The target is an S24 family peptidase from Faecalicoccus pleomorphus: MKRIRTPELNIKLGEKPTDYFMLPKALCDENKTYFAFTASGDGMALENIRSGDIVIFEETDKIENGDIGCFRFKDNQMACKKYFYDEENKLHILEFCDLKQKPIIVKEKEKFQVLGKLAFVFNRKN

The starting binder is a nanobody, numbered sequentially along its chain: QVQLQESGGGLVQAGGSLRLSCAASGSISRFGSMGWYRQAPGKQRELVAVIISGGTYYADSVKGRFTISRDNAKNTVYLQMDSLRPEDTAVYYCNAADASEDDEEYWGQGTQVTVSS

This is the structural model for those sequences.
Amino acid sequence: MKRIRTPELNIKLGEKPTDYFMLPKALCDENKTYFAFTASGDGMALENIRSGDIVIFEETDKIENGDIGCFRFKDNQMACKKYFYDEENKLHILEFCDLKQKPIIVKEKEKFQVLGKLAFVFNRKN
Amino acid sequence: QVQLQESGGGLVQAGGSLRLSCAASGSISRFGSMGWYRQAPGKQRELVAVIISGGTYYADSVKGRFTISRDNAKNTVYLQMDSLRPEDTAVYYCNAADASEDDEEYWGQGTQVTVSS
Repeated sequence: MKRIRTPELNIKLGEKPTDYFMLPKALCDENKTYFAFTASGDGMALENIRSGDIVIFEETDKIENGDIGCFRFKDNQMACKKYFYDEENKLHILEFCDLKQKPIIVKEKEKFQVLGKLAFVFNRKN
Repeated sequence: QVQLQESGGGLVQAGGSLRLSCAASGSISRFGSMGWYRQAPGKQRELVAVIISGGTYYADSVKGRFTISRDNAKNTVYLQMDSLRPEDTAVYYCNAADASEDDEEYWGQGTQVTVSS
């Protein structure tokens, strides 16, 4: 088993995360770094990611259209969403996968950072 | 020292089902993960399914067809295999990993699954 961090959404500046997730080594690429979240809400349900699932991201700043990523944007908001870049309008589009919610739009002038790309999902419900 | 023993393999026609069992000689509550791997002739061993306390993971090739489960009272892990295909033909191995950040893993001897067309 390999320990990977689980960043707290409410961690104060300068504090270290106290929680870790133990990832089976068979899933690890030793050349990659990972982080995990517990999913909140059902906004990614069409991708079989539901509230309470463990979602594991590869740390990277590279993201392609159609990828599921974890992002930090605007006033330190964080989201895990399907990514598209609208080249014509210069927009980062963060799509929910539930057929209900409108995309989160981030203008190119606004703060936008790719934190990681989806690697694995452990589904809590069987 | 924990020993893992697979059973339930065999010959089955495509579209059929099998249930694999992995009996442990001791308590399985100490393990951070238990899972199933398979190795087809001439191929490398691949992960099929993993169960941890927080959930389950499946390889894309088996999602929706295979189900991993465990029974802590019986110290046993199961793999229910439905809608079997010829490409599922392999030796299936049970694996367990200690919950600690060490390299201690335990493997069964394997059970053959053969799916005829």

All structures here are computed, and the effects on binding are estimates drawn from them, untested by experiment.

## Trial 1

The edits are G32A in CDR1 and D102N in CDR3. G32 grazes target M1, and D102 grazes M1 and K25. With the starting design as the baseline, the pair sharply lowers predicted affinity, and no reliable pose emerges. Such faint contacts hardly explain this, though losing glycine's flexibility or a negative charge near K25 might matter.

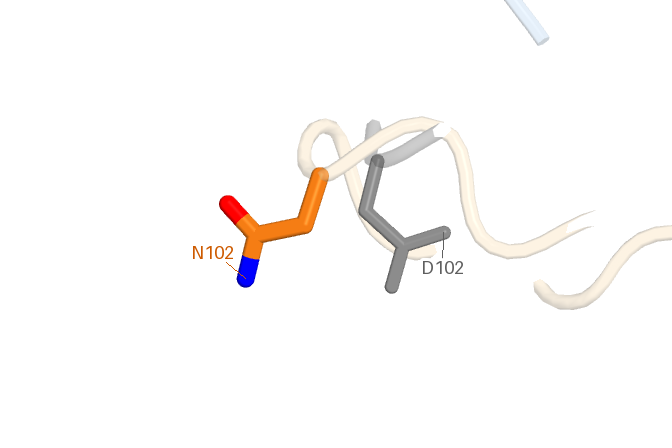
D102N, with no target residue close enough to draw; close-ups show old side chains in gray, new ones in orange and target residues in blue. Here and below, any dashes link polar atoms that lie close in one sampled model; the text follows the consensus of the predictions, so the two can differ.

## Trial 2

G32L, A99M, S100L and D102F put large hydrophobic groups at the interface's edge. All four old residues brush target M1, with A99 and S100 also near M22, and D102 near K25. The edits render the modeled binder far less sticky. Its placement is uncertain, so crowding is only a guess.

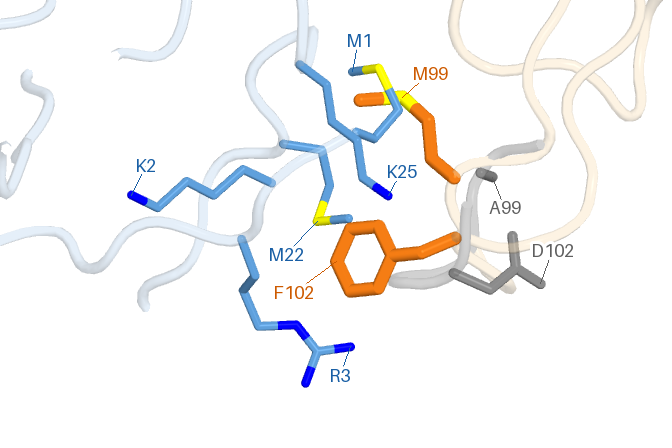
D102F and A99M beside target M1, K2, R3, M22 and K25.

## Trial 3

This trial combines G55E and Y57L in CDR2 with A99V and D103Y in CDR3. Y57 packs against target L27, F120 and F122, and D103 forms a salt bridge with K25. G55 skims target residues 122 to 124, and A99 skims M1 and M22. Predicted binding declines steeply, with no dependable pose. Putting glutamate beside hydrophobic F122 may be costly, but the four effects cannot be separated.

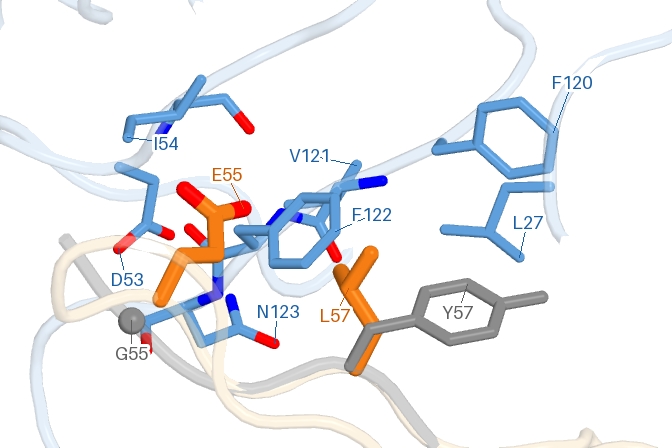
Y57L and G55E, superposed on the baseline pose, near target L27, I54, F120 and F122.

## Trial 4

G32Y replaces the glycine that grazes target M1, and Y57H replaces the ring lying against L27, F120 and F122. The pair lowers predicted affinity and leaves the docking unresolved. Polar histidine may suit that patch less well, although position 32 has now changed in three unfavorable variants and is equally suspect.

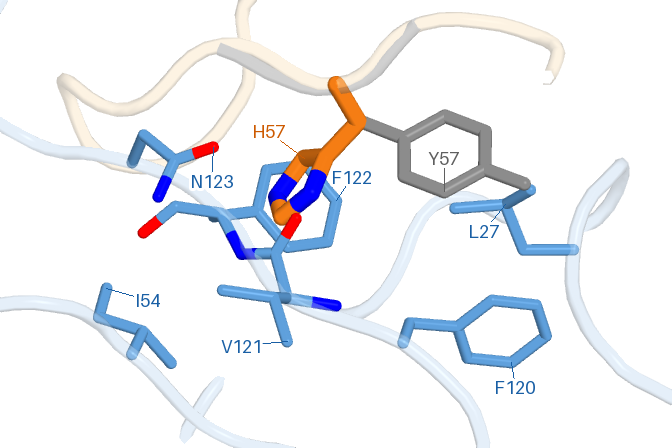
Y57H, superposed on the baseline pose, near target L27, F120 and F122.

## Trial 5

Y57K changes the same tyrosine, and S100F enlarges a serine that only brushes target M1 and M22. The binder comes out much less sticky in the prediction, without a trustworthy pose. Lysine would bring a charge to a leucine and two phenylalanines, a plausible penalty, though F100 may contribute.

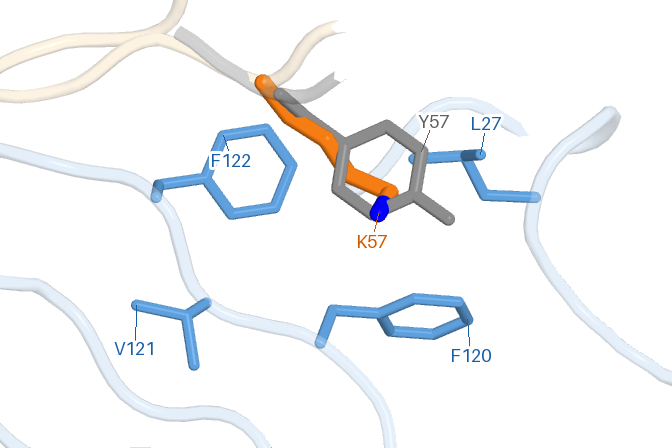
Y57K beside target L27, F120, V121 and F122.

## Trial 6

Y57S removes the ring from the target's L27, F120 and F122 patch, while D103Y removes the charge paired with K25. When both are introduced, predicted binding holds about steady, and the baseline stays.

S57 touches F122 and hydrogen-bonds to the backbone of target V121. Y103 lies against M1, K2 and K25 and hydrogen-bonds to the R3 backbone. Binder Y37, V50 and W107 also gain packing on L27, F122 and A26, respectively. These contacts probably offset the losses, so neither the ring nor the salt bridge is indispensable.

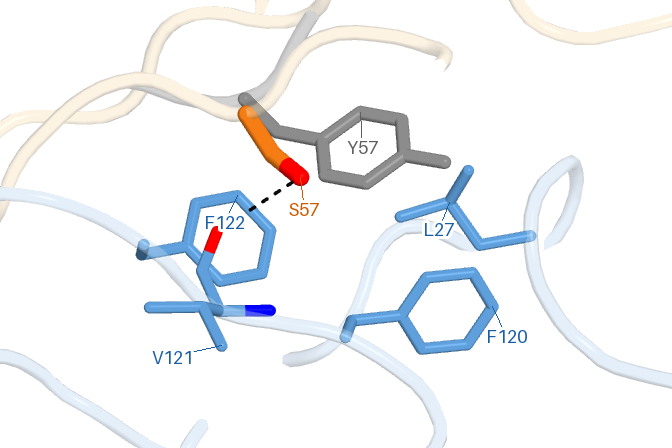
Y57S beside target L27, F120, V121 and F122.

## Trial 7

The edits are S33L and G54N. In CDR1, S33 rests against target M1 and P24; in CDR2, G54 lightly touches target I54, F122 and R124. Together they lower predicted affinity, and the model settles on no clear pose. Leucine may be too large for the space serine occupies, but neither edit is tested alone.

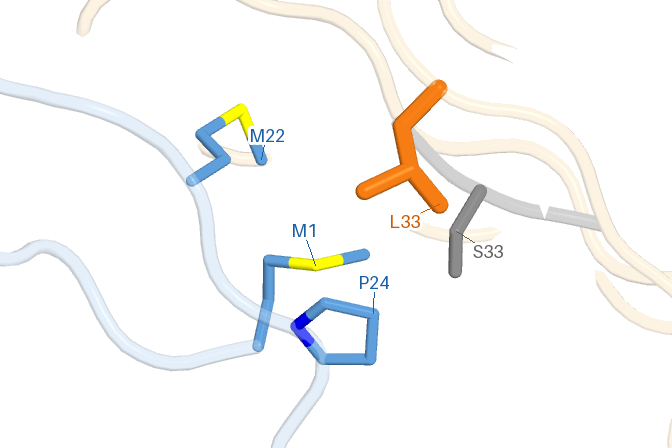
S33L beside target M1, M22 and P24.

## Trial 8

G55S and T56I alter neighbors in CDR2. G55 skims target F122, N123 and R124. T56 makes a backbone-to-backbone hydrogen bond with N123, and both touches and hydrogen-bonds to N126. The pair renders the modeled binder stickier, and this variant becomes the baseline.

The pose shifts. S55 packs against F122, while I56 keeps the N123 bond and trades N126 for packing on K125. Binder G54 gains a backbone bond with K125, V50 reaches F122, and L47 reaches P24. The benefit probably comes from closer pairing of CDR2 with the target's C-terminal strand.

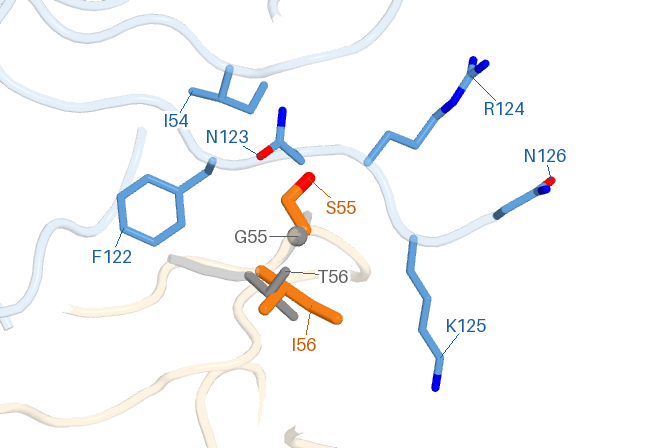
T56I and G55S beside target I54 and residues F122 through N126.

## Trial 9

This trial makes V50G, S55E, A97L and E101D. V50 and S55 both sit against target F122, while A97 grazes M1 and E101 grazes R3. Predicted binding declines sharply, and no convincing pose remains. Deleting one side chain from F122 and charging another could well spoil that packing. Both variants carrying E55 have fared badly, though each has other edits.

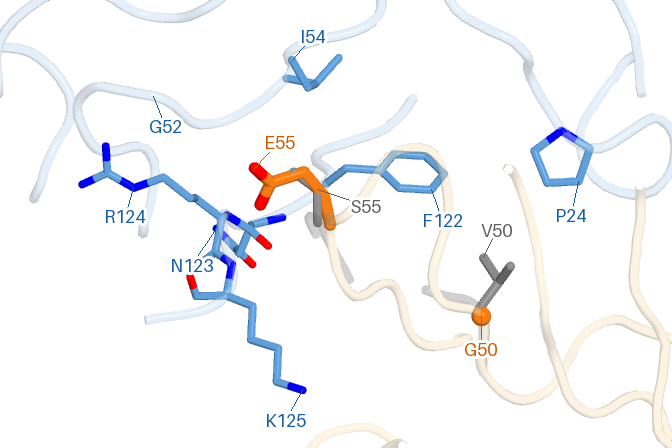
S55E and V50G, superposed on the baseline pose, near target P24, I54 and F122.

## Trial 10

S33R replaces a serine touching target M1, and I52L reshapes a side chain nestled among M1, F21, P24 and F122. The edits greatly lower predicted affinity. The binder docks elsewhere, with R33 hydrogen-bonded to the backbone of target L99 and L52 against E95. Arginine may not fit the original site, or leucine's different branching may disturb the packing.

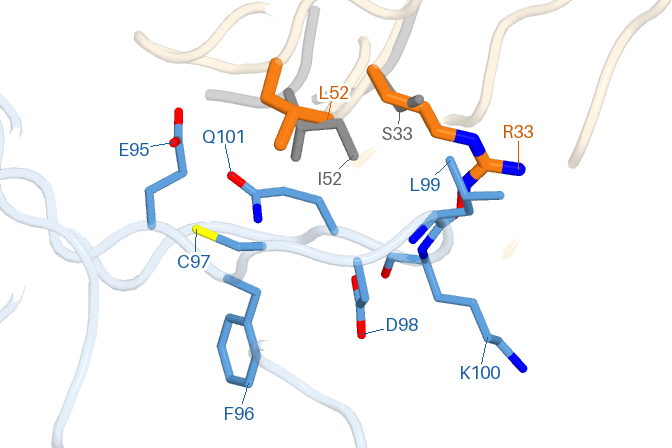
I52L and S33R near target residues E95 through Q101, with the baseline binder superposed on the variant's pose.

## Trial 11

The edits are G54F and, in CDR3, E105L. G54 hydrogen-bonds to the backbone of target K125, and E105 to that of M1. The binder is predicted to be far less sticky and has no well-defined pose. Leucine cannot make glutamate's side-chain hydrogen bonds, and a bulky ring may sit poorly in the CDR2 turn; either could be responsible.

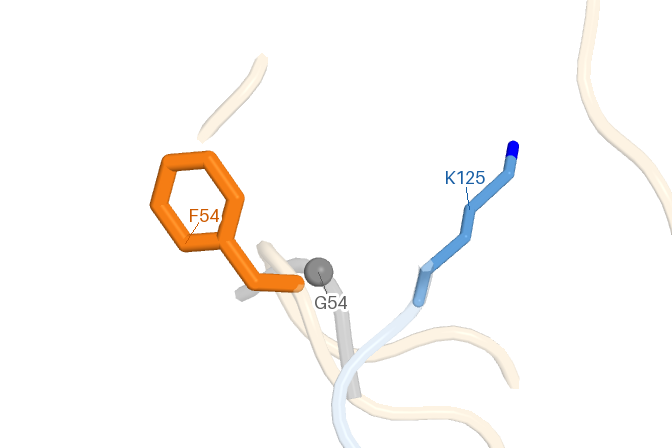
G54F, superposed on the baseline pose, near target K125.

## Trial 12

G54D changes the glycine bonded to the target's K125 backbone, and S55F enlarges the serine against F122. When both are introduced, predicted binding improves, giving a new baseline.

D54 preserves the backbone bond, so glycine is not required there. F55 spreads across target I54, F122, N123 and R124. That broader packing is the likeliest explanation, although aspartate may also suit the positive surroundings of R124 and K125.

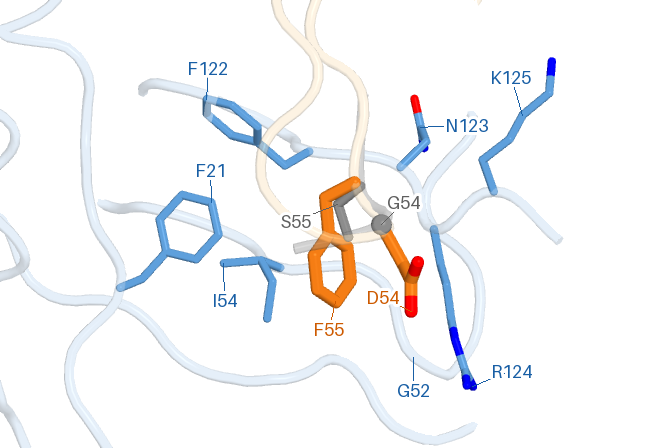
S55F and G54D beside target F21, I54, F122, R124 and K125.

## Trial 13

This trial combines I52S, Y57I, A99Y and D103Q. I52 contacts target F21, P24 and F122, and Y57 contacts L27, F120 and F122. A99 now only brushes M22, and D103 only M1. The set lowers predicted affinity by a wide margin.

In a shifted pose, S52 makes a backbone hydrogen bond to K125 but loses the hydrophobic contacts. I57 lies along target residues 120 to 122, while Y99 and Q103 remain marginal. Binder L47 and V50 lose P24 and F122, respectively. New contacts from Y37 to L27 and E105 to K25 apparently cannot make up for the thinner hydrophobic core.

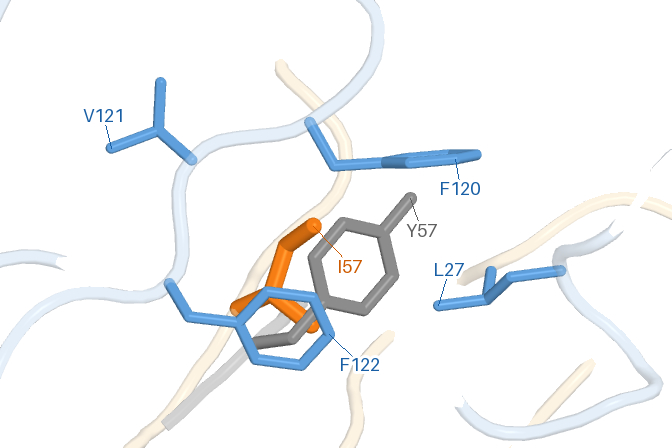
Y57I beside target L27, F120, V121 and F122.

## Trial 14

The edits are I52V, Y57F, D98T and S100D. I52 sits against target F21, P24 and F122, and Y57 against L27, F120 and F122; D98 and S100 have no consistent partner. The set renders the binder stickier in the prediction and is carried forward.

V52 and F57 keep their predecessors' contacts, T98 stays clear of the target, and D100 grazes M22. Binder V50 takes over P24 from L47, and A99 now packs against M22. Trimming a methyl and a hydroxyl may let the surfaces settle closer, or the CDR3 edits may reposition that loop.

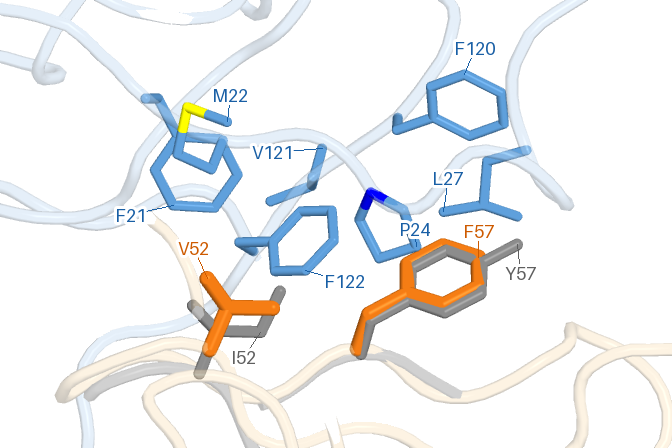
I52V and Y57F beside target F21, P24, L27, F120 and F122.

## Trial 15

D54E lengthens the residue bonded to the target's K125 backbone, and F57Y restores the hydroxyl to the ring against L27, F120 and F122. Predicted binding holds roughly steady, and the baseline is retained. Both residues keep the same contacts. A backbone bond need not depend on side-chain length, and the hydroxyl's removal now looks an unlikely explanation for the previous gain.

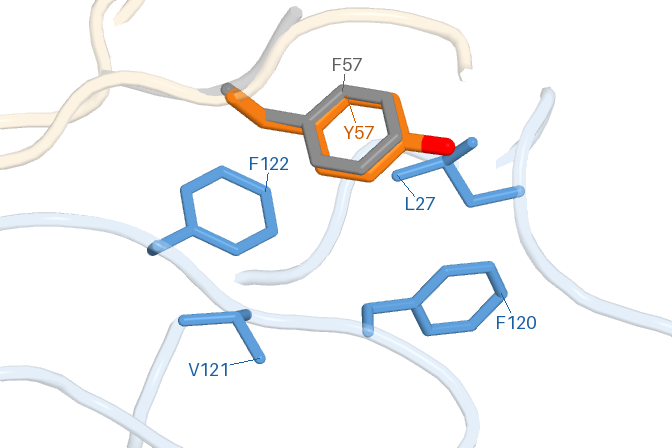
F57Y beside target L27, F120, V121 and F122.

## What the target wants

The best design comes from trial 14: QVQLQESGGGLVQAGGSLRLSCAASGSISRFGSMGWYRQAPGKQRELVAVIVSDFIFYADSVKGRFTISRDNAKNTVYLQMDSLRPEDTAVYYCNAATADEDDEEYWGQGTQVTVSS

It carries I52V, G54D, G55F, T56I, Y57F, D98T and S100D. Its modeled interface is confident, and it is predicted to bind far better than the start.

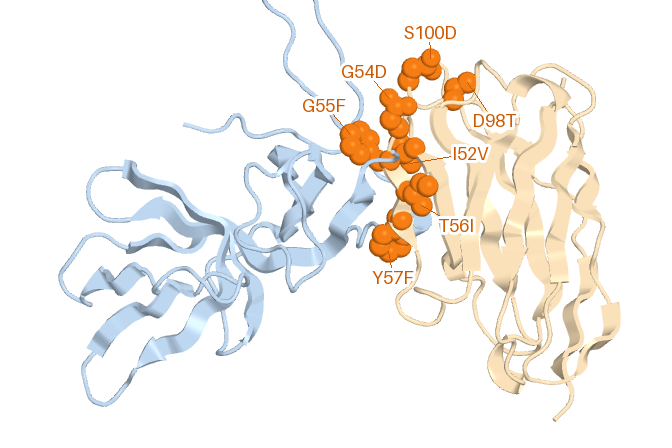
The whole final complex, with the target pale blue, the binder pale orange and side chains that differ from the start as orange spheres.

The predictions favor a hydrophobic CDR2 gathered around target F122. Compact, beta-branched residues suit binder positions 50 and 52, where valines cover P24 and F122. Phenylalanine at 55 extends the packing to target F21, I54 and R124, and phenylalanine or tyrosine at 57 covers L27 and F120. Positions 54 and 56 pair their backbones with K125 and N123, with either acidic residue accepted at 54 and isoleucine fitting at 56.

Around this core, framework Y37 and L47 meet target A26 and L27, a small A99 meets M22, and D103 forms a useful-looking but replaceable salt bridge with K25.

The predictions disfavor variants that enlarge binder residue 32, 33 or 99, put a charge at 55 or 57, or strip the hydrophobic side chain from 50 or 52. Since every trial combines edits, these cautions describe patterns rather than isolated effects.